# A minibinder for the strand edge of an FG-GAP repeat protein

The surface our binder covers is an exposed β-strand, flanked by arginines and a few nonpolar side chains. It belongs to an FG-GAP repeat-containing protein from Sphingomonas, possibly to just one domain of it.

Target sequence: MLLLALTAVATPLPPSAVTFITGTLHLERYRATAADLNEDGAAEVLVYAEGPEHCGSGGCNLYVLSRAPTGWRIVTKMGVTRLPLRILPAKSHGWHDVSVHVAGGGILPGHDVRLRFDGHHYPENPTMSPAERLPSPSGRILLR

Starting binder, 63 residues: MDKEILKIYKKEYKKAKKIAEKEGFEPSPNAKIKVTPKYIKFTFVGQDENEYLILTYRVKLKR

Here is the predicted structure of the unmutated complex.
């Protein structure tokens, strides 16, 4: 059960993305993965920022990073997210929908939400419209 | 390596390894350090499949 998943899905983080995360976002503790969200053959980088400066009672900041001519750009900085982060099969404006968990801060029982790319960004606050509540967990885990 | 630097490295690596294992990440066998006159920049990586845990911070040096 170990061999197939490890060998088939190894996508290293680009060193330039690690430099950007440390130097521009100033993150000291984070989880990250690479995934091709817009199927253009170049992976985006998903970053879940941890630590007291980046997390509140409702969750932590999540960044979606994409390549740019000058290096990397922040497609979206989402607040108040909880893991897991999942990629969904459906696409919006050429980018896969994603999901995160929301809970705390007066939110009813915790639940997952669908986040659709709008042509420029994903929703920045998953606790509000246009995030859509999902009835159950769905999609492939990118960050657990 | 300076005895102070090695002591700091061993302490920080042990902490990072424990965090990674508790959270289900395989710790890299070594962490990276960059030594300056005032601090060590410590960078640790844990991995599980395509997910990475990165811990990077500075530890102040005594003179």
């Amino acid at each position: 059960m170990l061999l197939l998943a490890l060998t088939a899905v190894a996508t290293p983080l680009p060193p330039s993305a690690v430099t950007f995360i440390t130097g521009t976002l100033h993150l000291e503790r984070y989880r990250a993965t690479a995934a091709d969200l817009n199927e253009d053959g170049a992976a985006e980088v998903l970053v879940y920022a941890e630590g007291p400066e980046h997390c509140g009672s409702g969750g932590c900041n999540l960044y979606v990073l994409s390549r740019a001519p000058t290096g990397w750009r922040i497609v979206t900085k989402m607040g108040v997210t909880r893991l897991p982060l999942r990629i969904l099969p459906a696409k919006s404006h050429g980018w896969h929908d994603v999901s995160v968990h929301v809970a705390g801060g007066g939110i009813l029982p915790g639940h997952d939400v669908r986040l659709r790319f709008d042509g420029h960004h994903y929703p920045e606050n998953p606790t509000m419209s246009p995030a859509e509540r999902l009835p159950s967990p769905s999609g492939r885990i990118l960050l657990r | 390596m300076d005895k102070e630097i090695l002591k700091i490295y061993k302490k920080e690596y042990k902490k990072a390894k424990k965090i990674a294992e508790k959270e289900g990440f395989e710790p890299s066998p070594n962490a990276k350090i960059k030594v300056t006159p005032k601090y060590i920049k410590f960078t640790f990586v844990g991995q599980d499949e395509n997910e990475y845990l990165i811990l990077t911070y500075r530890v102040k040096l005594k003179r």

All structures and outcomes here come from comparing computed interfaces, and none is measured.

The binder's third strand pairs with the target's, joining Tyr52, Ile54 and Thr56 through backbone hydrogen bonds to target Ala32, Tyr30 and Glu28. Nearby, the binder's Glu23, Asp48 and Glu51 meet target arginines. Every replacement is made in the binder, and each variant is built on and compared with the best design so far.

## Glutamate 51 to leucine

Leucine at strand position 51 is predicted to destabilize the complex greatly. The glutamate bridges to target Arg31 and Arg144 and rests against Leu143. Leucine cannot form those salt bridges, and no reliable placement emerges.

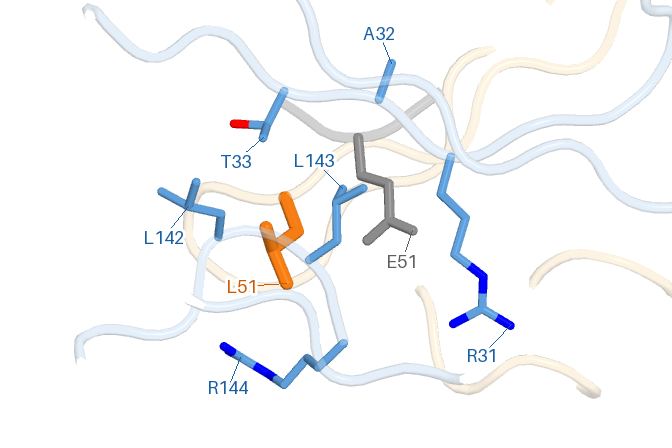
Glutamate 51 to leucine near target Arg31, Leu143 and Arg144, with the old side chain gray, the new orange and the target blue. Each close-up shows one of several predicted models, with close polar atoms joined by dashes; the description keeps to bonds found in a majority of the models.

## Glutamate 23 to tyrosine

With tyrosine at helix position 23, predicted binding is sharply reduced. Glutamate pairs with target Arg29 and Arg31, despite the like charge of target Glu50 nearby. The neutral ring probably forfeits that attraction, and the binder's position becomes uncertain.

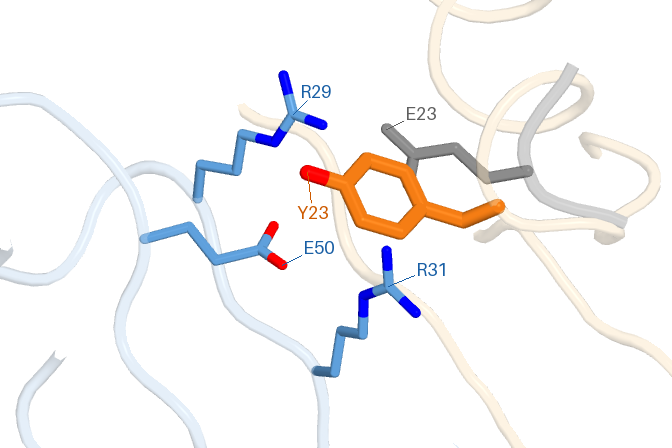
Glutamate 23 to tyrosine, laid onto the earlier pose, near target Arg29, Arg31 and Glu50.

## Aspartate 48 to glutamate

Glutamate at position 48, on the second strand, is expected to give a much stronger binder. Yet aspartate bridges to target Arg144, while the longer glutamate holds no steady contact, so the contacts do not explain the gain. We carry it forward.

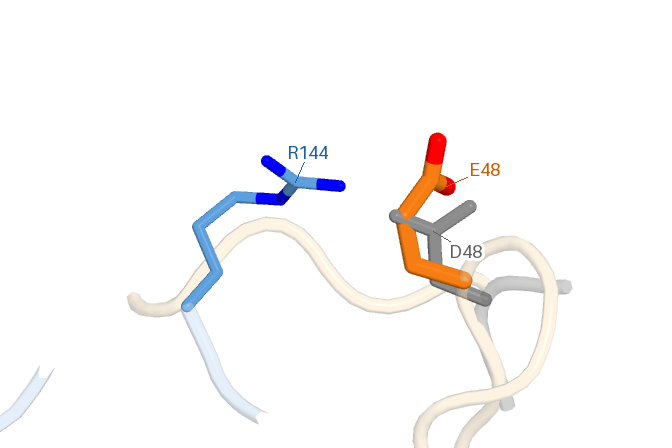
Aspartate 48 to glutamate near target Arg144.

## Proline 29 to valine

Valine at loop position 29 is expected to give a far weaker binder. Proline makes no lasting target contact, but the variant cannot be placed with confidence. Perhaps proline's rigid ring helps shape the loop.

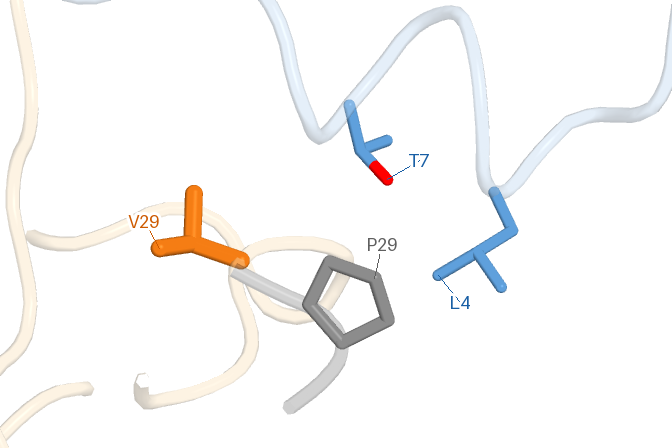
Proline 29 to valine, laid onto the earlier pose, near target Leu4 and Thr7.

## Glutamate 23 to methionine

Methionine at 23 is predicted to destabilize the complex substantially. It lies against target Arg31, but both of this position's salt bridges disappear. Although binder Glu51 gains a bridge to target Arg144, nonpolar contact seems a poor substitute for charge at 23.

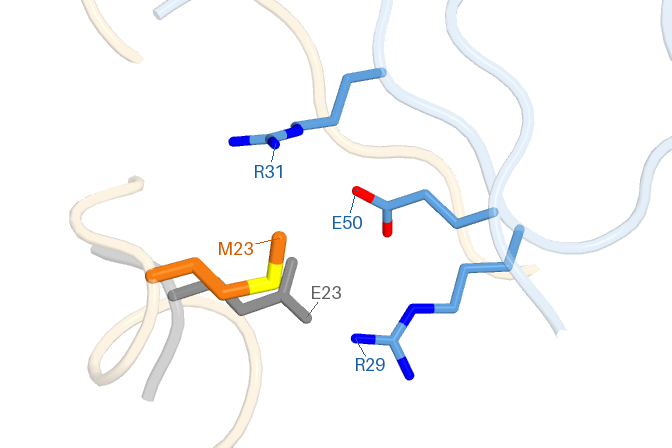
Glutamate 23 to methionine near target Arg29, Arg31 and Glu50.

## Glutamate 23 to aspartate, glutamate 48 to aspartate, glutamate 51 to methionine, isoleucine 54 to valine

With these four replacements, predicted binding is improved. Asp23 keeps the bridge to target Arg31, loses Arg29, avoids Glu50 and adds a backbone hydrogen bond to Arg144. Asp48 restores its bridge to that same arginine.

Met51 gives up glutamate's polar contacts and nestles against target Leu143 and Arg144, so position 51 can do without a charge in this setting. Val54 preserves the pairing and packing with target Tyr30. We cannot credit any single replacement, and all four go forward.

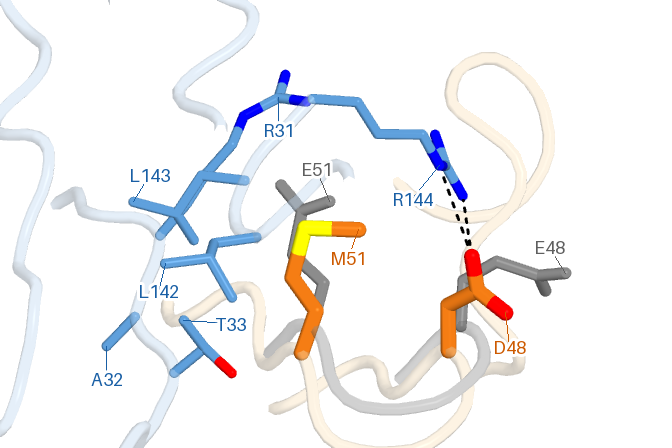
Glutamate 51 to methionine and glutamate 48 to aspartate near target Arg31, Leu143 and Arg144.

## Leucine 53 to methionine

Methionine at strand position 53 greatly reduces predicted binding. Leucine only grazes target Tyr30, Arg31 and Glu50, and methionine still grazes the first two. So small a difference leaves the loss unexplained.

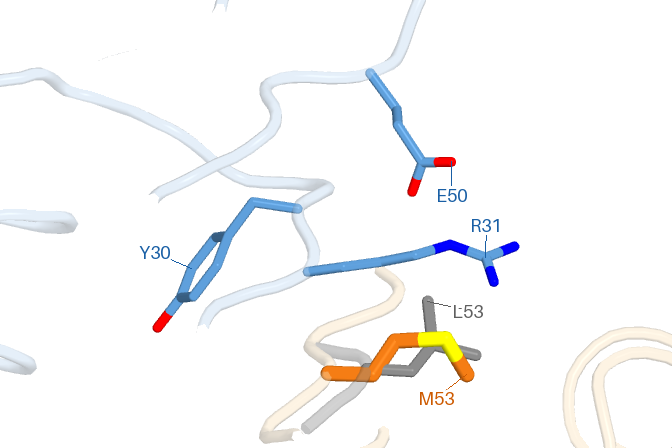
Leucine 53 to methionine near target Tyr30, Arg31 and Glu50.

## Aspartate 23 to asparagine, phenylalanine 25 to glutamine, aspartate 48 to tyrosine, methionine 51 to phenylalanine

This combination is expected to be a much weaker binder. It removes the acids facing target Arg31 and Arg144, the ring resting on Arg31, and the flexible chain against Leu143. No dependable arrangement results, and we cannot apportion the blame.

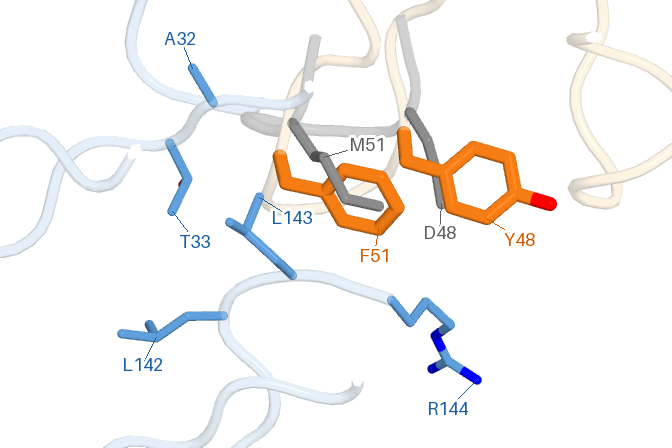
Methionine 51 to phenylalanine and aspartate 48 to tyrosine near target Leu143 and Arg144.

## Phenylalanine 25 to tryptophan, tyrosine 52 to leucine, leucine 53 to aspartate, valine 54 to leucine

Together, these are predicted to destabilize the complex severely. The original residues cover target Arg31, Pro12, Leu13 and Tyr30, whereas the variant has no convincing fit. Three consecutive replacements may unsettle the pairing strand, though none is isolated here.

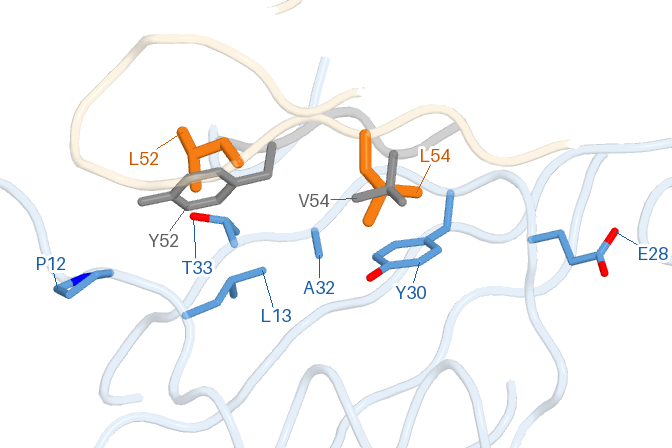
Tyrosine 52 to leucine and valine 54 to leucine, laid onto the earlier pose, near target Pro12, Leu13, Tyr30 and Ala32.

## Tyrosine 52 to phenylalanine

With phenylalanine at 52, predicted binding is essentially unchanged. Either ring sits against target Pro12 and Leu13, and the backbone still pairs with Ala32. The hydroxyl appears dispensable, but we keep tyrosine.

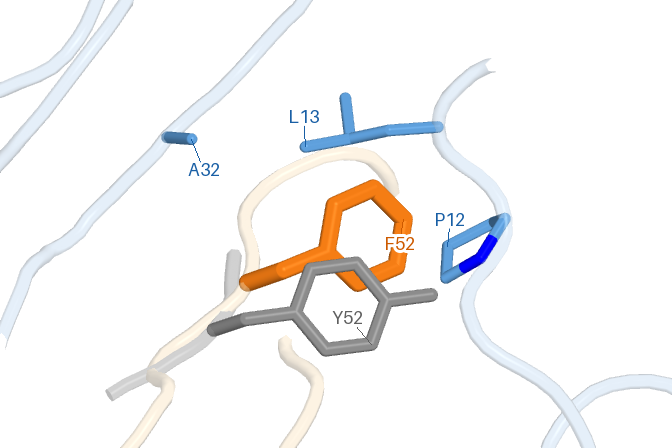
Tyrosine 52 to phenylalanine near target Pro12, Leu13 and Ala32.

## Aspartate 23 to glutamine

Glutamine at 23 is expected to make a far weaker binder. The salt bridge to target Arg31 becomes a neutral hydrogen bond, and the backbone bond to Arg144 goes. The binder shifts, with Tyr52 reaching target Thr11 and Asn50 leaving target Ala10. Again, negative charge seems to matter here.

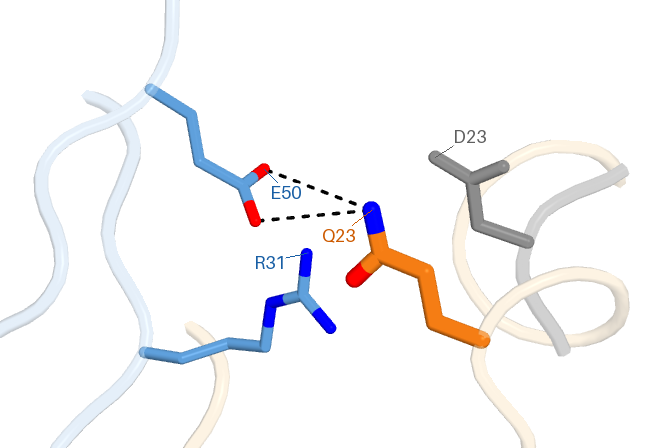
Aspartate 23 to glutamine near target Arg31 and Glu50.

## Proline 27 to isoleucine, lysine 38 to aspartate, methionine 51 to glutamate, valine 54 to isoleucine

Under these replacements, predicted binding falls steeply. Neither loop residue, Pro27 or Lys38, has a steady target contact, and the variant's placement is unreliable. Glu51 and Ile54 both fit in earlier designs, so the loop replacements or the new context may be responsible.

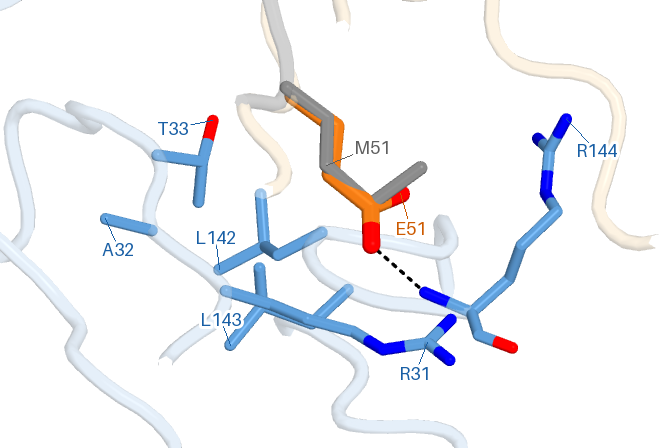
Methionine 51 to glutamate near target Arg31, Leu143 and Arg144.

## Glycine 24 to arginine

Arginine at loop position 24 is predicted to stabilize the complex. Both residues hydrogen-bond to target Arg144 through their backbone, so no new contact accounts for the gain. Replacing glycine might stiffen the loop. Arg24 joins the best design so far.

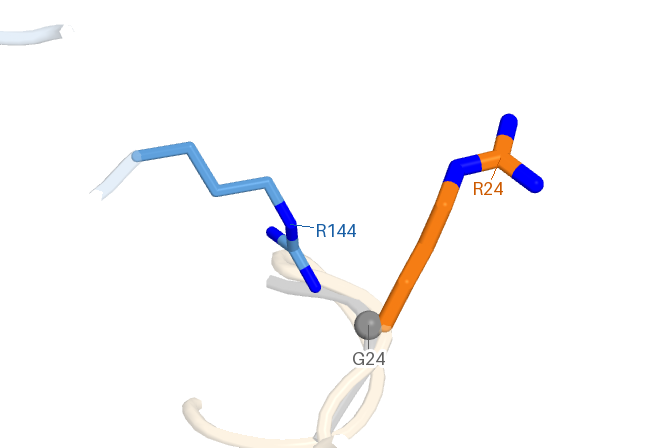
Glycine 24 to arginine near target Arg144.

## Isoleucine 19 to aspartate

Aspartate at helix position 19 leaves predicted binding about the same. It bridges to target Arg29, where isoleucine makes no steady contact. Binder Asn50 and Thr56 gain contacts with target Thr11 and Thr22, but they and Arg24 each lose a hydrogen bond. These changes may cancel, and isoleucine stays.

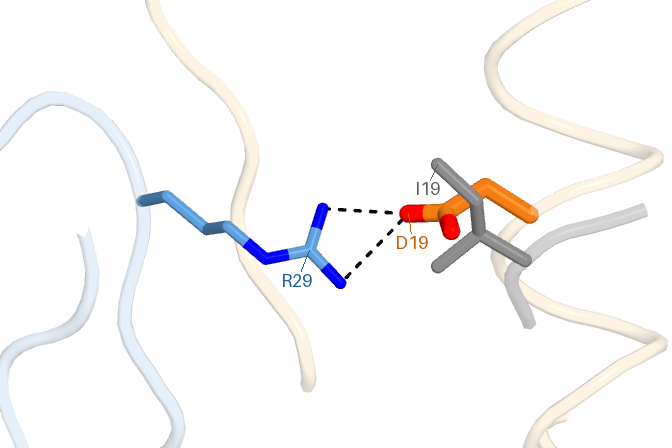
Isoleucine 19 to aspartate near target Arg29.

## Alanine 16 to phenylalanine

Phenylalanine at helix position 16 makes little difference to predicted binding. Neither side chain engages the target steadily, although binder Phe25 loses its contact with target Arg31. We retain alanine.

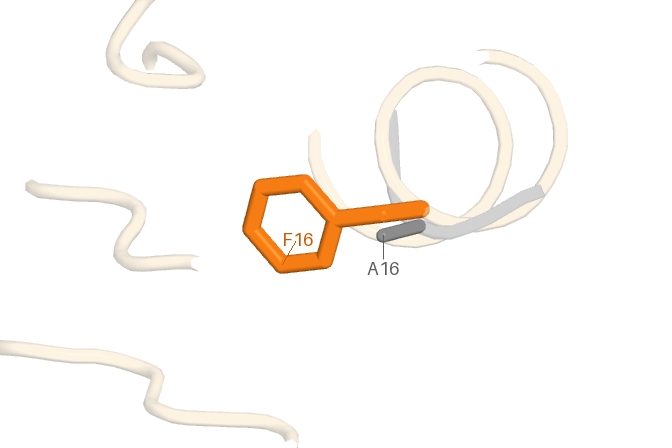
Alanine 16 to phenylalanine, with no target residue close enough to draw.

## Valine 54 to leucine

Leucine at 54 is predicted to destabilize the complex markedly. Valine pairs with and leans on target Tyr30, while the variant finds no trustworthy placement. Valine and isoleucine both branch at the β-carbon, which favors strands. Leucine branches farther out, and that may explain the difference.

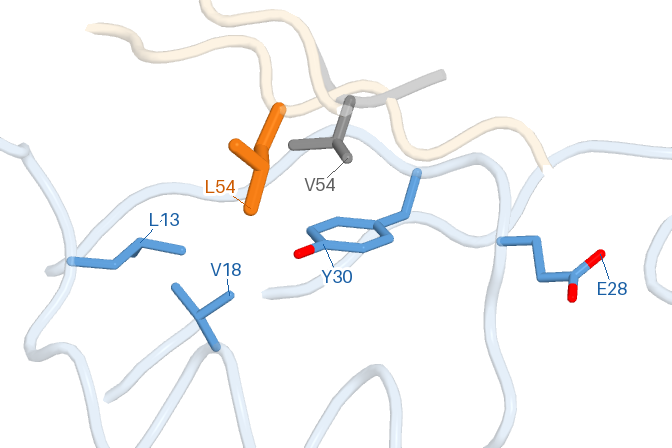
Valine 54 to leucine near target Leu13, Val18, Glu28 and Tyr30.

## Valine 54 to phenylalanine, leucine 55 to arginine, threonine 56 to histidine, arginine 58 to tyrosine

This variant is expected to be a much weaker binder. The original residues grip target Tyr30, Arg29 and Glu28, including a salt bridge from binder Arg58 to Glu28. The replacements remove that charge and two β-branched residues, and introduce a positive charge where leucine meets target Arg29. Any of these could explain why the modelled arrangement is uncertain.

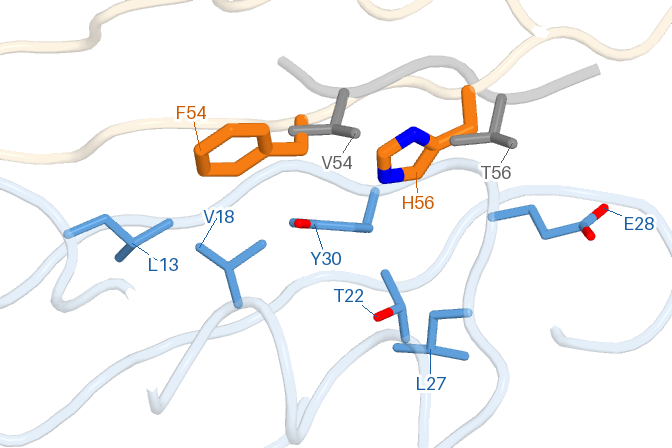
Threonine 56 to histidine and valine 54 to phenylalanine, laid onto the earlier pose, near target Glu28 and Tyr30.

## What this target wants

The best design overall carries Asp23, Arg24, Met51 and Val54 in place of the starting residues. It is expected to be a far stronger binder than the start, and its interface is modelled with confidence.

Final sequence: MDKEILKIYKKEYKKAKKIAEKDRFEPSPNAKIKVTPKYIKFTFVGQDENMYLVLTYRVKLKR

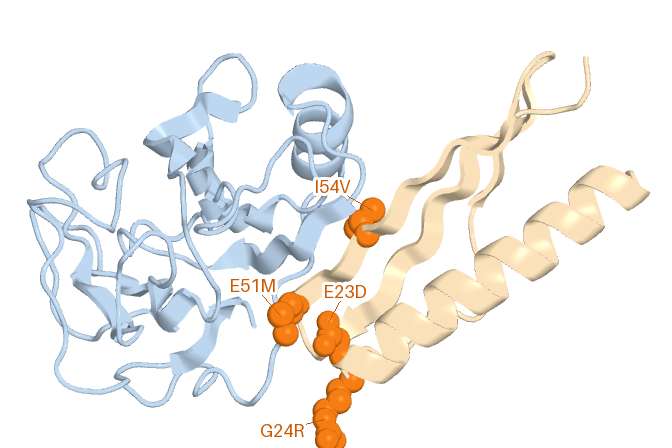
The final complex, with the target pale blue, the binder pale orange and side chains that differ from the start as orange spheres.

The predictions favor an intact pairing strand, with an aromatic ring at binder position 52 against target Leu13 and a β-branched residue at 54 against target Tyr30. In the best design, Leu55 covers target Arg29, Thr56 and Arg58 hold target Glu28, and Asn50 hydrogen-bonds to target Thr33 and Ala34.

Beside the strand, they favor an acid at binder position 23 for target Arg31, and arginine over glycine at 24. Around target Arg144, the binder accommodates either acid at 48 and methionine or glutamate at 51, depending on context.

They disfavor neutral residues at binder position 23, leucine at 51 or 54, methionine at 53 and valine in place of Pro29. An added salt bridge does not by itself ensure better predicted binding, and residues with little target contact can still matter greatly.